# Nanobody substitutions against a Delphacidae lipid-recognition protein

An arginine sits on a strand at the binding site, with a glutamate two positions away and more acidic residues in the surrounding loops. It belongs to the target, an MD-2-related lipid-recognition domain-containing protein from Delphacidae. All structures and binding effects here are predictions from modelled interfaces, not measurements.

Target sequence: MNVLQLDSIFKVPVATLFLAALLQLHVTYVNGITNVKSCPKEKTVAEGSVNVSTCEKLPCKLKHGTEVTIEMRFTPEENVTSVSNNIFAYVASIPLPWIGQDGLRVCDKIYNEDGATLANCPLTAGKEYLYKNSFDILRIYPTIPVKVHWALLDQKRKALTCFEMDARITA

Starting nanobody: DVQLQESGGGLVQAGGSLRLSCAASGSILSFWTIGWWRQAPGKEREFVARILGGSSIKLADSVKGRFTISIDSAENTLALQMNRLKPEDTAVYYCFAYFGDTYWGQGTQVTVSS

Folding the sequences together gives this model.
């Protein structure tokens, strides 16, 4: 298909139909969604609940010298007294803990539904919360493909939310 | 600059209905989260309903079965349909949006008389 054929189509009623179709396609698109997968053997991550900055398309490009933000909305099924990170990078299927992030208590990174007021722990069952975190992509990280595993665990080490996404660390 | 403007508030008798609308500068779908909160006199602002990622809906327990939240794509507005209103629903209703930052409208008064 060449550009000249497209120009001819747009000068007729067909061009009107294309405009209408384009408007309908715009209606279905929303900013801030990263299409991640649920972790194996965990509950399905809610549609639209994960936003990783600059990751409109997978594999996610994690460029050296940049800061990446992660936001997740989640609703605990039970009351929660503490929350910790559980973050791995899989390299050729080998899980490597994300140094400096994995295992940290993150109650101070959990906000109420408004996204502005700190909830901290404890968290109330049935109420929606927003987790916000950021990390730098250090220049010492190797420029390789990884699969990122990111979970929040409660005091019983039960997953509150858990996603996986394909990524590539780049220069 | 994000601007949110509510409309549709007013006085209604218990059992009645109201429909609130919220217009945004720019596309309503540009926000990751958009929804409604309310504040009754002498009380803290409380969550009512939200749409996440353009499709995932959550309602407060106190309004489930009575309120419906939706996006009107043709009008580029967020709507809150409020049915079977009770005096306890009397409040200022705020449009709310989140994408990196939190944005509030000016609020619209809803008063439900017994």
């Amino acid at each position: 298909m060449n550009v000249l054929q497209l120009d001819s189509i747009f000068k007729v009623p067909v061009a009107t139909l294309f405009l209408a179709a384009l408007l309908q396609l715009h209606v279905t698109y929303v900013n801030g969604i990263t299409n991640v997968k649920s972790c194996p053997k965990e509950k399905t991550v809610a549609e639209g609940s994960v936003n990783v900055s600059t990751c409109e398309k997978l594999p996610c490009k994690l460029k050296h010298g940049t800061e990446v933000t992660i936001e997740m909305r989640f609703t605990p099924e039970e009351n929660v007294t503490s929350v910790s990170n559980n973050i791995f990078a899989y390299v050729a299927s080998i899980p490597l803990p994300w140094i400096g992030q994995d295992g940290l208590r993150v109650c101070d990174k959990i906000y109420n539904e408004d996204g502005a007021t700190l909830a901290n722990c404890p968290l109330t069952a049935g109420k929606e919360y927003l987790y916000k975190n950021s990390f730098d992509i250090l220049r010492i990280y190797p420029t390789i493909p990884v699969k990122v595993h990111w979970a929040l665990l409660d005091q019983k080490r039960k997953a509150l939310t858990c996603f996986e996404m394909d990524a590539r660390i780049t220069a | 600059d994000v601007q949110l403007q509510e409309s549709g508030g007013g006085l209604v008798q218990a059992g009645g209905s109201l429909r609130l609308s919220c217009a945004a500068s720019g596309s309503i779908l540009s926000f990751w989260t958009i929804g409604w909160w309310r504040q009754a006199p002498g009380k803290e602002r409380e969550f009512v309903a939200r749409i996440l990622g353009g499709s995932s809906i959550k309602l407060a327990d106190s309004v489930k079965g009575r309120f419906t939240i939706s996006i009107d794509s043709a009008e580029n507005t967020l709507a809150l349909q409020m049915n079977r209103l009770k005096p306890e629903d009397t409040a200022v209703y705020y449009c709310f949006a989140y994408f990196g930052d939190t944005y509030w409208g000016q609020g619209t008064q809803v008063t439900v008389s017994s």

Numbering is sequential along each chain, not by an antibody scheme. The arginine is the target's Arg73. Every substitution is in the binder, and each mutant is built on and compared with the running best, initially the starting nanobody.

## 1. p.Arg50Phe

Binder Arg50, in CDR2, forms a salt bridge with the target's Glu128. The modelled interface deteriorates sharply with phenylalanine, so arginine stays. No reliable pose emerges, probably because a nonpolar ring cannot pair with the acidic side chain.

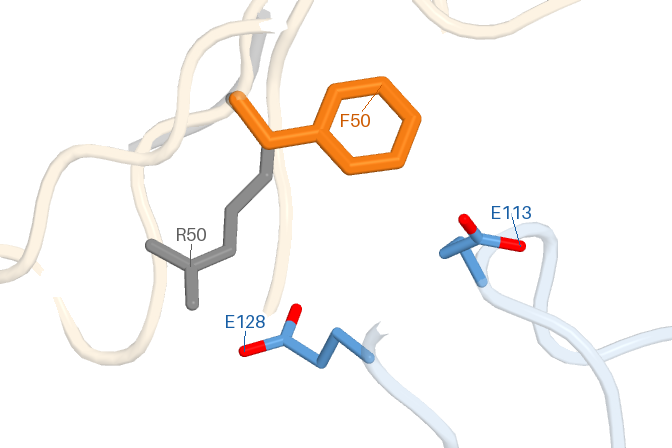
The p.Arg50Phe mutant is overlaid on the earlier pose, with the old side chain gray, the new one orange and target Glu113 and Glu128 blue. Dashes in these pictures mark polar contacts in a single prediction; only those that persist from model to model count as bonds in the text.

## 2. p.Lys58Ser

Lys58, also in the binder's CDR2, hydrogen-bonds to the backbone of target Gly126 and rests against Glu128. This mutant scores below the running best and is dropped. Serine keeps no lasting target contact, and likely lacks both the reach and the charge for this acidic loop.

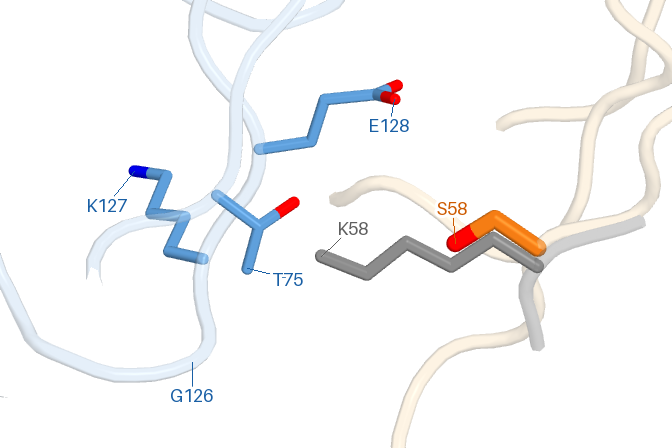
The p.Lys58Ser substitution appears with target Gly126, Lys127 and Glu128.

## 3. p.Gly100Tyr

Binder Gly100, in CDR3, has no stable contact with the target. With tyrosine, the modelled interaction gets stronger, and the mutant becomes the running best. Tyr100 hydrogen-bonds to target Asn51 and lies against Glu71. A ring with a polar tip seems to suit this polar strand surface, which glycine leaves unused.

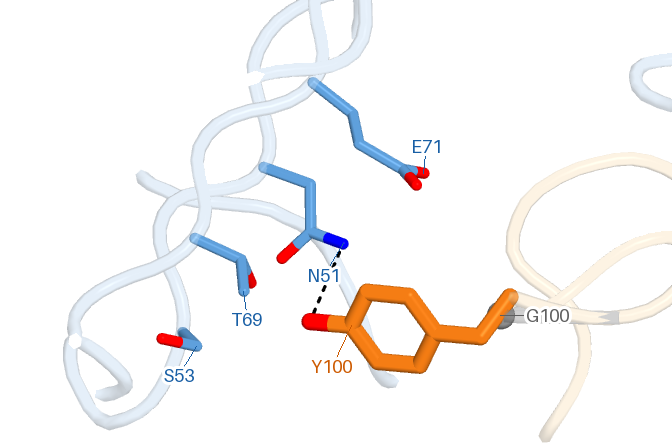
A close-up shows p.Gly100Tyr with target Asn51, Thr69 and Glu71.

## 4. p.Leu52Ile + p.Tyr100Leu

The binder's CDR2 residue Leu52 contacts target Gly48, Ser49 and Arg73, while its Tyr100 engages Asn51 and Glu71. By the model, the double mutant is far less likely to bind, and neither substitution is kept. Its placement on the target is uncertain. Leucine cannot supply the tyrosine's hydrogen bond, and isoleucine's branch near the backbone may fit poorly, but the two effects cannot be separated.

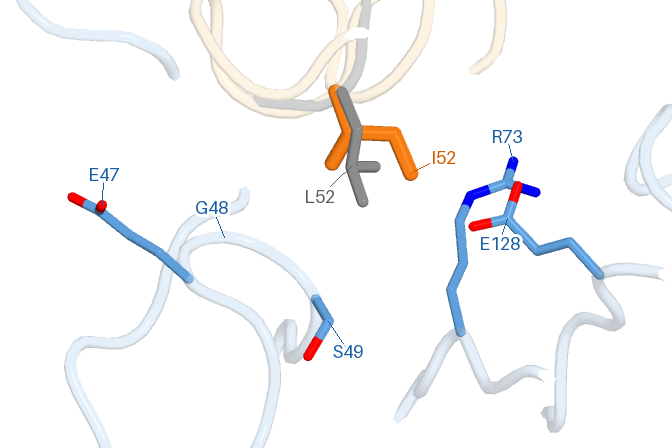
The p.Leu52Ile substitution is drawn with target Gly48, Ser49 and Arg73.

## 5. p.Trp32Tyr

Binder Trp32, in CDR1, lies against target Gly32, Ser49, Val50, Asn51, Glu71, Met72, Arg73 and Leu130, and hydrogen-bonds to the backbones of target Gly32 and Gly48. The modelled interaction gets much weaker with tyrosine, which is discarded. The model finds no dependable pose. Although aromatic, tyrosine probably cannot reproduce the indole's breadth or the position of its hydrogen-bond donor.

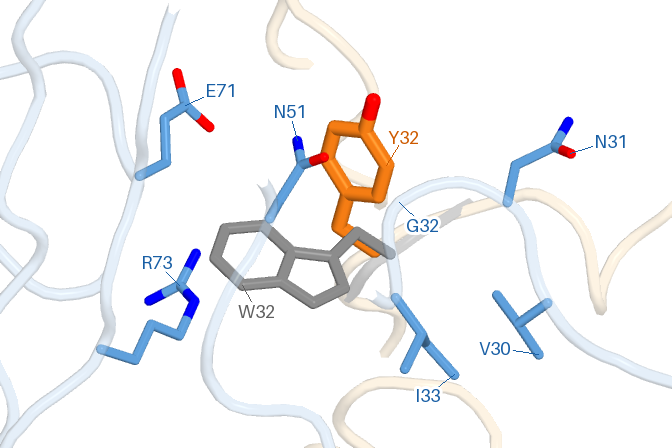
The p.Trp32Tyr mutant is laid onto the earlier pose beside target Gly32, Asn51, Glu71 and Arg73.

## 6. p.Gly53Asn + p.Phe96Leu

Binder Gly53, in CDR2, only grazes target Val30, Ile33 and Gly48, and Phe96, in CDR3, just brushes target Glu113. The modelled interface improves, and both substitutions enter the running best.

Asn53 settles against target Ile33 and Gly48, and Leu96 against target Asp114. Binder Thr102 and Trp104 pick up contacts with target Ala116 and Asp114 respectively, while binder Trp32 trades target Met72 for Ile33 and a few other CDR1 contacts lapse. A closer fit at both loops could explain the gain, but neither substitution can be credited alone.

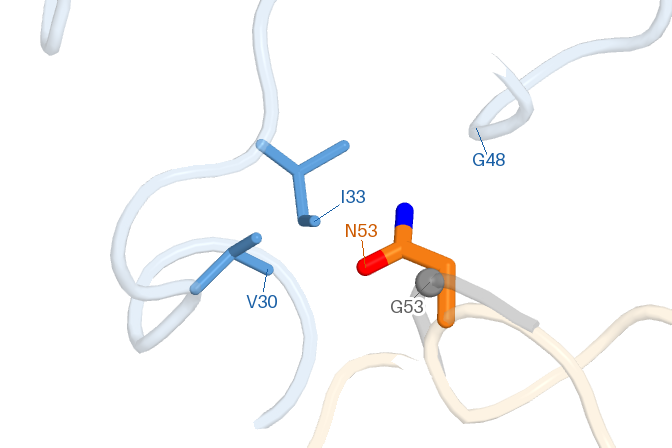
Target Val30, Ile33 and Gly48 are shown around p.Gly53Asn.

## 7. p.Asn53Gly + p.Phe99Asn

Binder Asn53 rests on target Ile33 and Gly48, and the CDR3 residue Phe99 on target Gly32. The pair scores below the running best, which keeps Asn53 and Phe99. Gly53 only skims target Val30 and Ile33, while Asn99 gains a hydrogen bond to target Asn51. Binder Lys58 also loses its bond to the target's Gly126 backbone. Lost packing may outweigh the new hydrogen bond, though either substitution could be responsible.

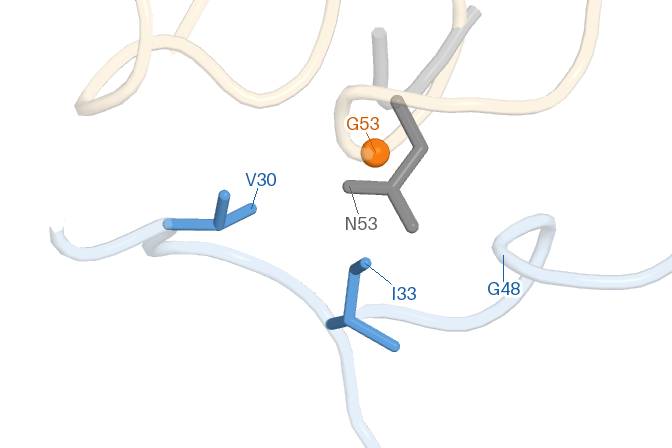
The p.Asn53Gly substitution is pictured with target Val30, Ile33 and Gly48.

## 8. p.Trp32Ile

Binder Trp32 now spans the target from Ile33 and Asn51 to Arg73 and Leu130, still bonded to the Gly48 backbone. Isoleucine makes binding much less likely, by the model, and is not adopted. The complex has no well-defined pose. This compact, branched side chain offers neither a flat face nor a hydrogen-bond donor, and both plausibly matter here.

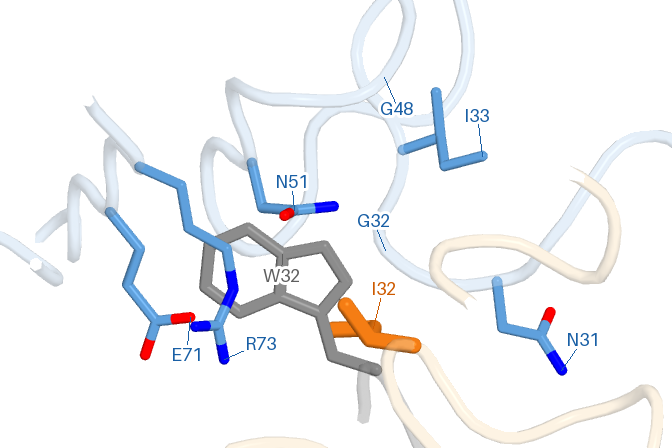
A close-up places p.Trp32Ile among target Ile33, Gly48, Asn51, Glu71 and Arg73.

## 9. p.Thr33Tyr

Binder Thr33, in CDR1, hydrogen-bonds to target Arg73. The tyrosine mutant scores above the running best and replaces it.

Tyr33 lies against target Arg73 and Glu113 and hydrogen-bonds to the latter. Binder Lys58 exchanges its backbone bond to target Gly126 for salt bridges with Glu113 and Glu128, while the framework's Trp37 and Trp104 lose contact with target Asp114. Tyrosine likely suits this mixed-charge spot because its ring can rest on the arginine while its hydroxyl reaches the glutamate.

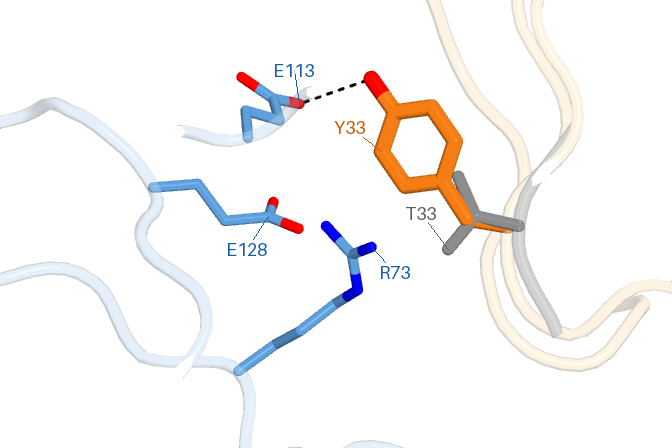
The p.Thr33Tyr substitution is shown with target Arg73, Glu113 and Glu128.

## 10. p.Tyr98Gln

Tyr98, in the binder's CDR3, hydrogen-bonds to target Glu71 and contacts Glu71, Gly115, Leu130 and Lys132. With glutamine, the modelled interface deteriorates markedly, so tyrosine is retained. Gln98 hydrogen-bonds to target Glu71 and Arg73 but loses the ring's packing. Binder Tyr100 also gives up its bond to target Asn51, though a few contacts appear elsewhere. Polar bonds apparently cannot make up for the aromatic surface.

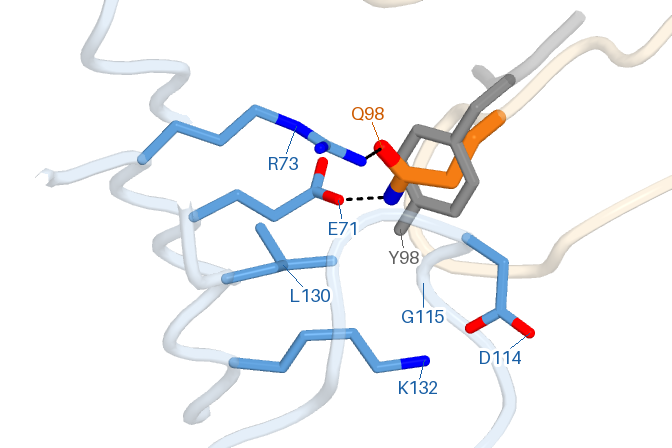
Target Glu71, Arg73, Gly115, Leu130 and Lys132 accompany p.Tyr98Gln.

## 11. p.Trp32Leu

Binder Trp32 covers target Ile33, Ser49 to Asn51, Glu71 to Arg73 and Leu130, and bonds to the Gly48 backbone. The leucine mutant scores far below the running best and is set aside. It yields no trustworthy pose, which suggests that hydrophobicity is insufficient without the indole's shape and donor.

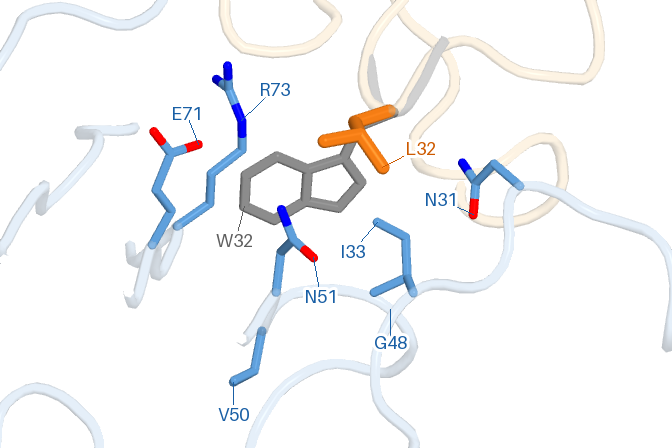
The p.Trp32Leu mutant is superimposed on the earlier pose near target Gly48, Val50, Asn51 and Arg73.

## 12. p.Trp32Gly

This substitution removes the binder's indole from the same target strands and from the Gly48 backbone. The modelled interaction gets far weaker, and the running best is unchanged. A pose is obtained, but binder Gly32 makes no persistent target contact, and binder Leu52 slips off target Ser49. Binder Asn53 now bonds to the target's Gly48 backbone, which seemingly does little to offset the missing ring.

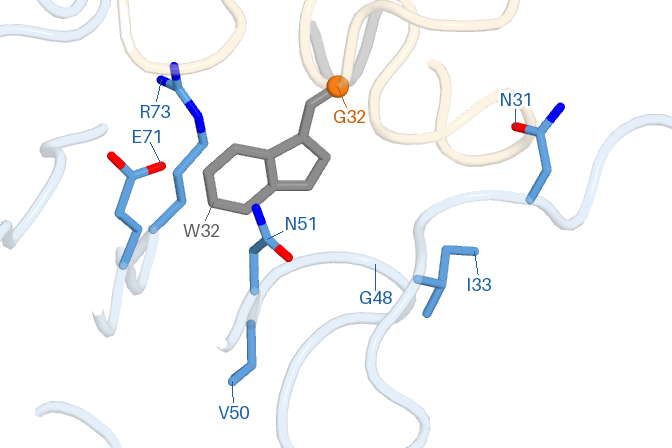
The p.Trp32Gly substitution is drawn with target Ile33, Gly48, Asn51 and Arg73.

## 13. p.Phe99Tyr

In the running best, binder Phe99 makes only glancing contact with target Ile33 and Asn51. The tyrosine mutant scores about the same, and phenylalanine stays. Tyr99 lightly brushes target Asn31, Gly32 and Asn51. Its hydroxyl finds no steady partner, which may be why it adds nothing.

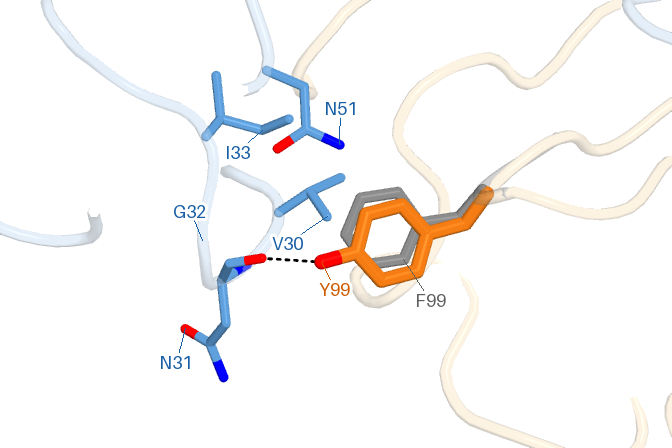
A close-up shows p.Phe99Tyr with target Asn31, Gly32, Ile33 and Asn51.

## 14. p.Tyr98Glu

Binder Tyr98 bonds to target Glu71 and reaches across Gly115, Leu130 and Lys132. By the model, the glutamate mutant is much less likely to bind, and it is not carried forward. No convincing pose results. Like glutamine, glutamate lacks the ring, and its charge may also be repelled by target Glu71 and Asp114.

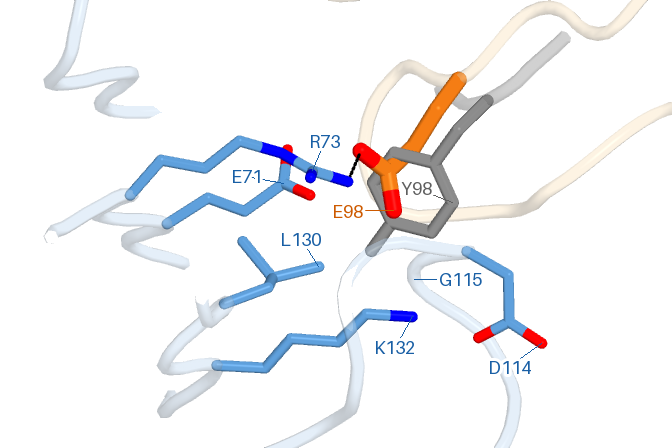
The p.Tyr98Glu substitution appears among target Glu71, Arg73, Asp114, Leu130 and Lys132.

## 15. p.Tyr33Arg

Binder Tyr33 leans on target Arg73 and hydrogen-bonds to Glu113. The modelled interface deteriorates greatly with arginine, so tyrosine remains. The model cannot place this mutant with confidence. Despite the nearby glutamates, a positive charge here probably sits too close to target Arg73, whereas threonine and tyrosine are both neutral.

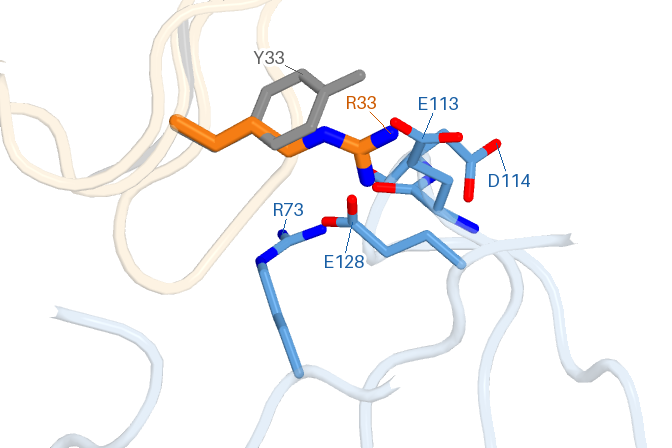
The p.Tyr33Arg mutant is overlaid on the earlier pose with target Arg73, Glu113, Asp114 and Glu128.

## The best design and what the target wants

The best design is mutant 9, carrying p.Thr33Tyr + p.Gly53Asn + p.Phe96Leu + p.Gly100Tyr. It scores far above the starting nanobody, and its interface is predicted with confidence.

Final nanobody: DVQLQESGGGLVQAGGSLRLSCAASGSILSFWYIGWWRQAPGKEREFVARILNGSSIKLADSVKGRFTISIDSAENTLALQMNRLKPEDTAVYYCLAYFYDTYWGQGTQVTVSS

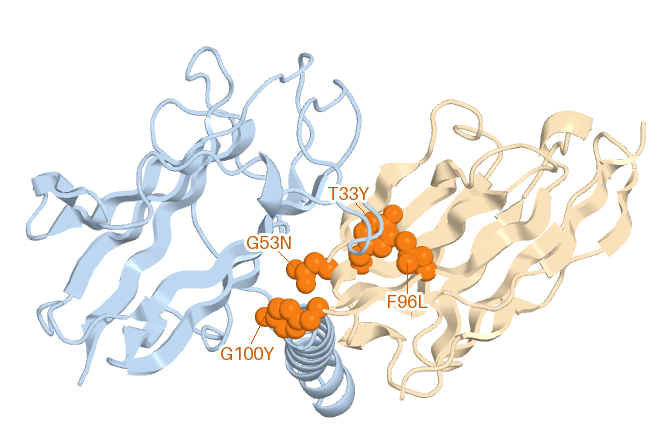
The whole final complex has the target in pale blue, the binder in pale orange and the side chains that differ from the start as orange spheres.

The predictions favor an aromatic core on the target's strands. Binder position 32 needs tryptophan, which covers the surface around target Asn51 and Arg73 and bonds to the Gly48 backbone; tyrosine, isoleucine, leucine and glycine all score far lower. Tyrosines at binder positions 33, 98 and 100 combine ring packing with hydrogen bonds to target Glu113, Glu71 and Asn51 respectively.

Beside that core, the model prefers long, positive side chains, with binder Arg50 facing target Glu128 and Lys58 bridging Glu113 and Glu128. Binder Asn53 and Leu96 are supported only as a pair, and position 99 accepts phenylalanine or tyrosine about equally.

The predictions argue against shrinking binder Trp32, trading the ring at position 98 for a flexible polar or acidic side chain, removing the positive charge at 50 or 58, and placing an arginine at 33, next to the target's own Arg73.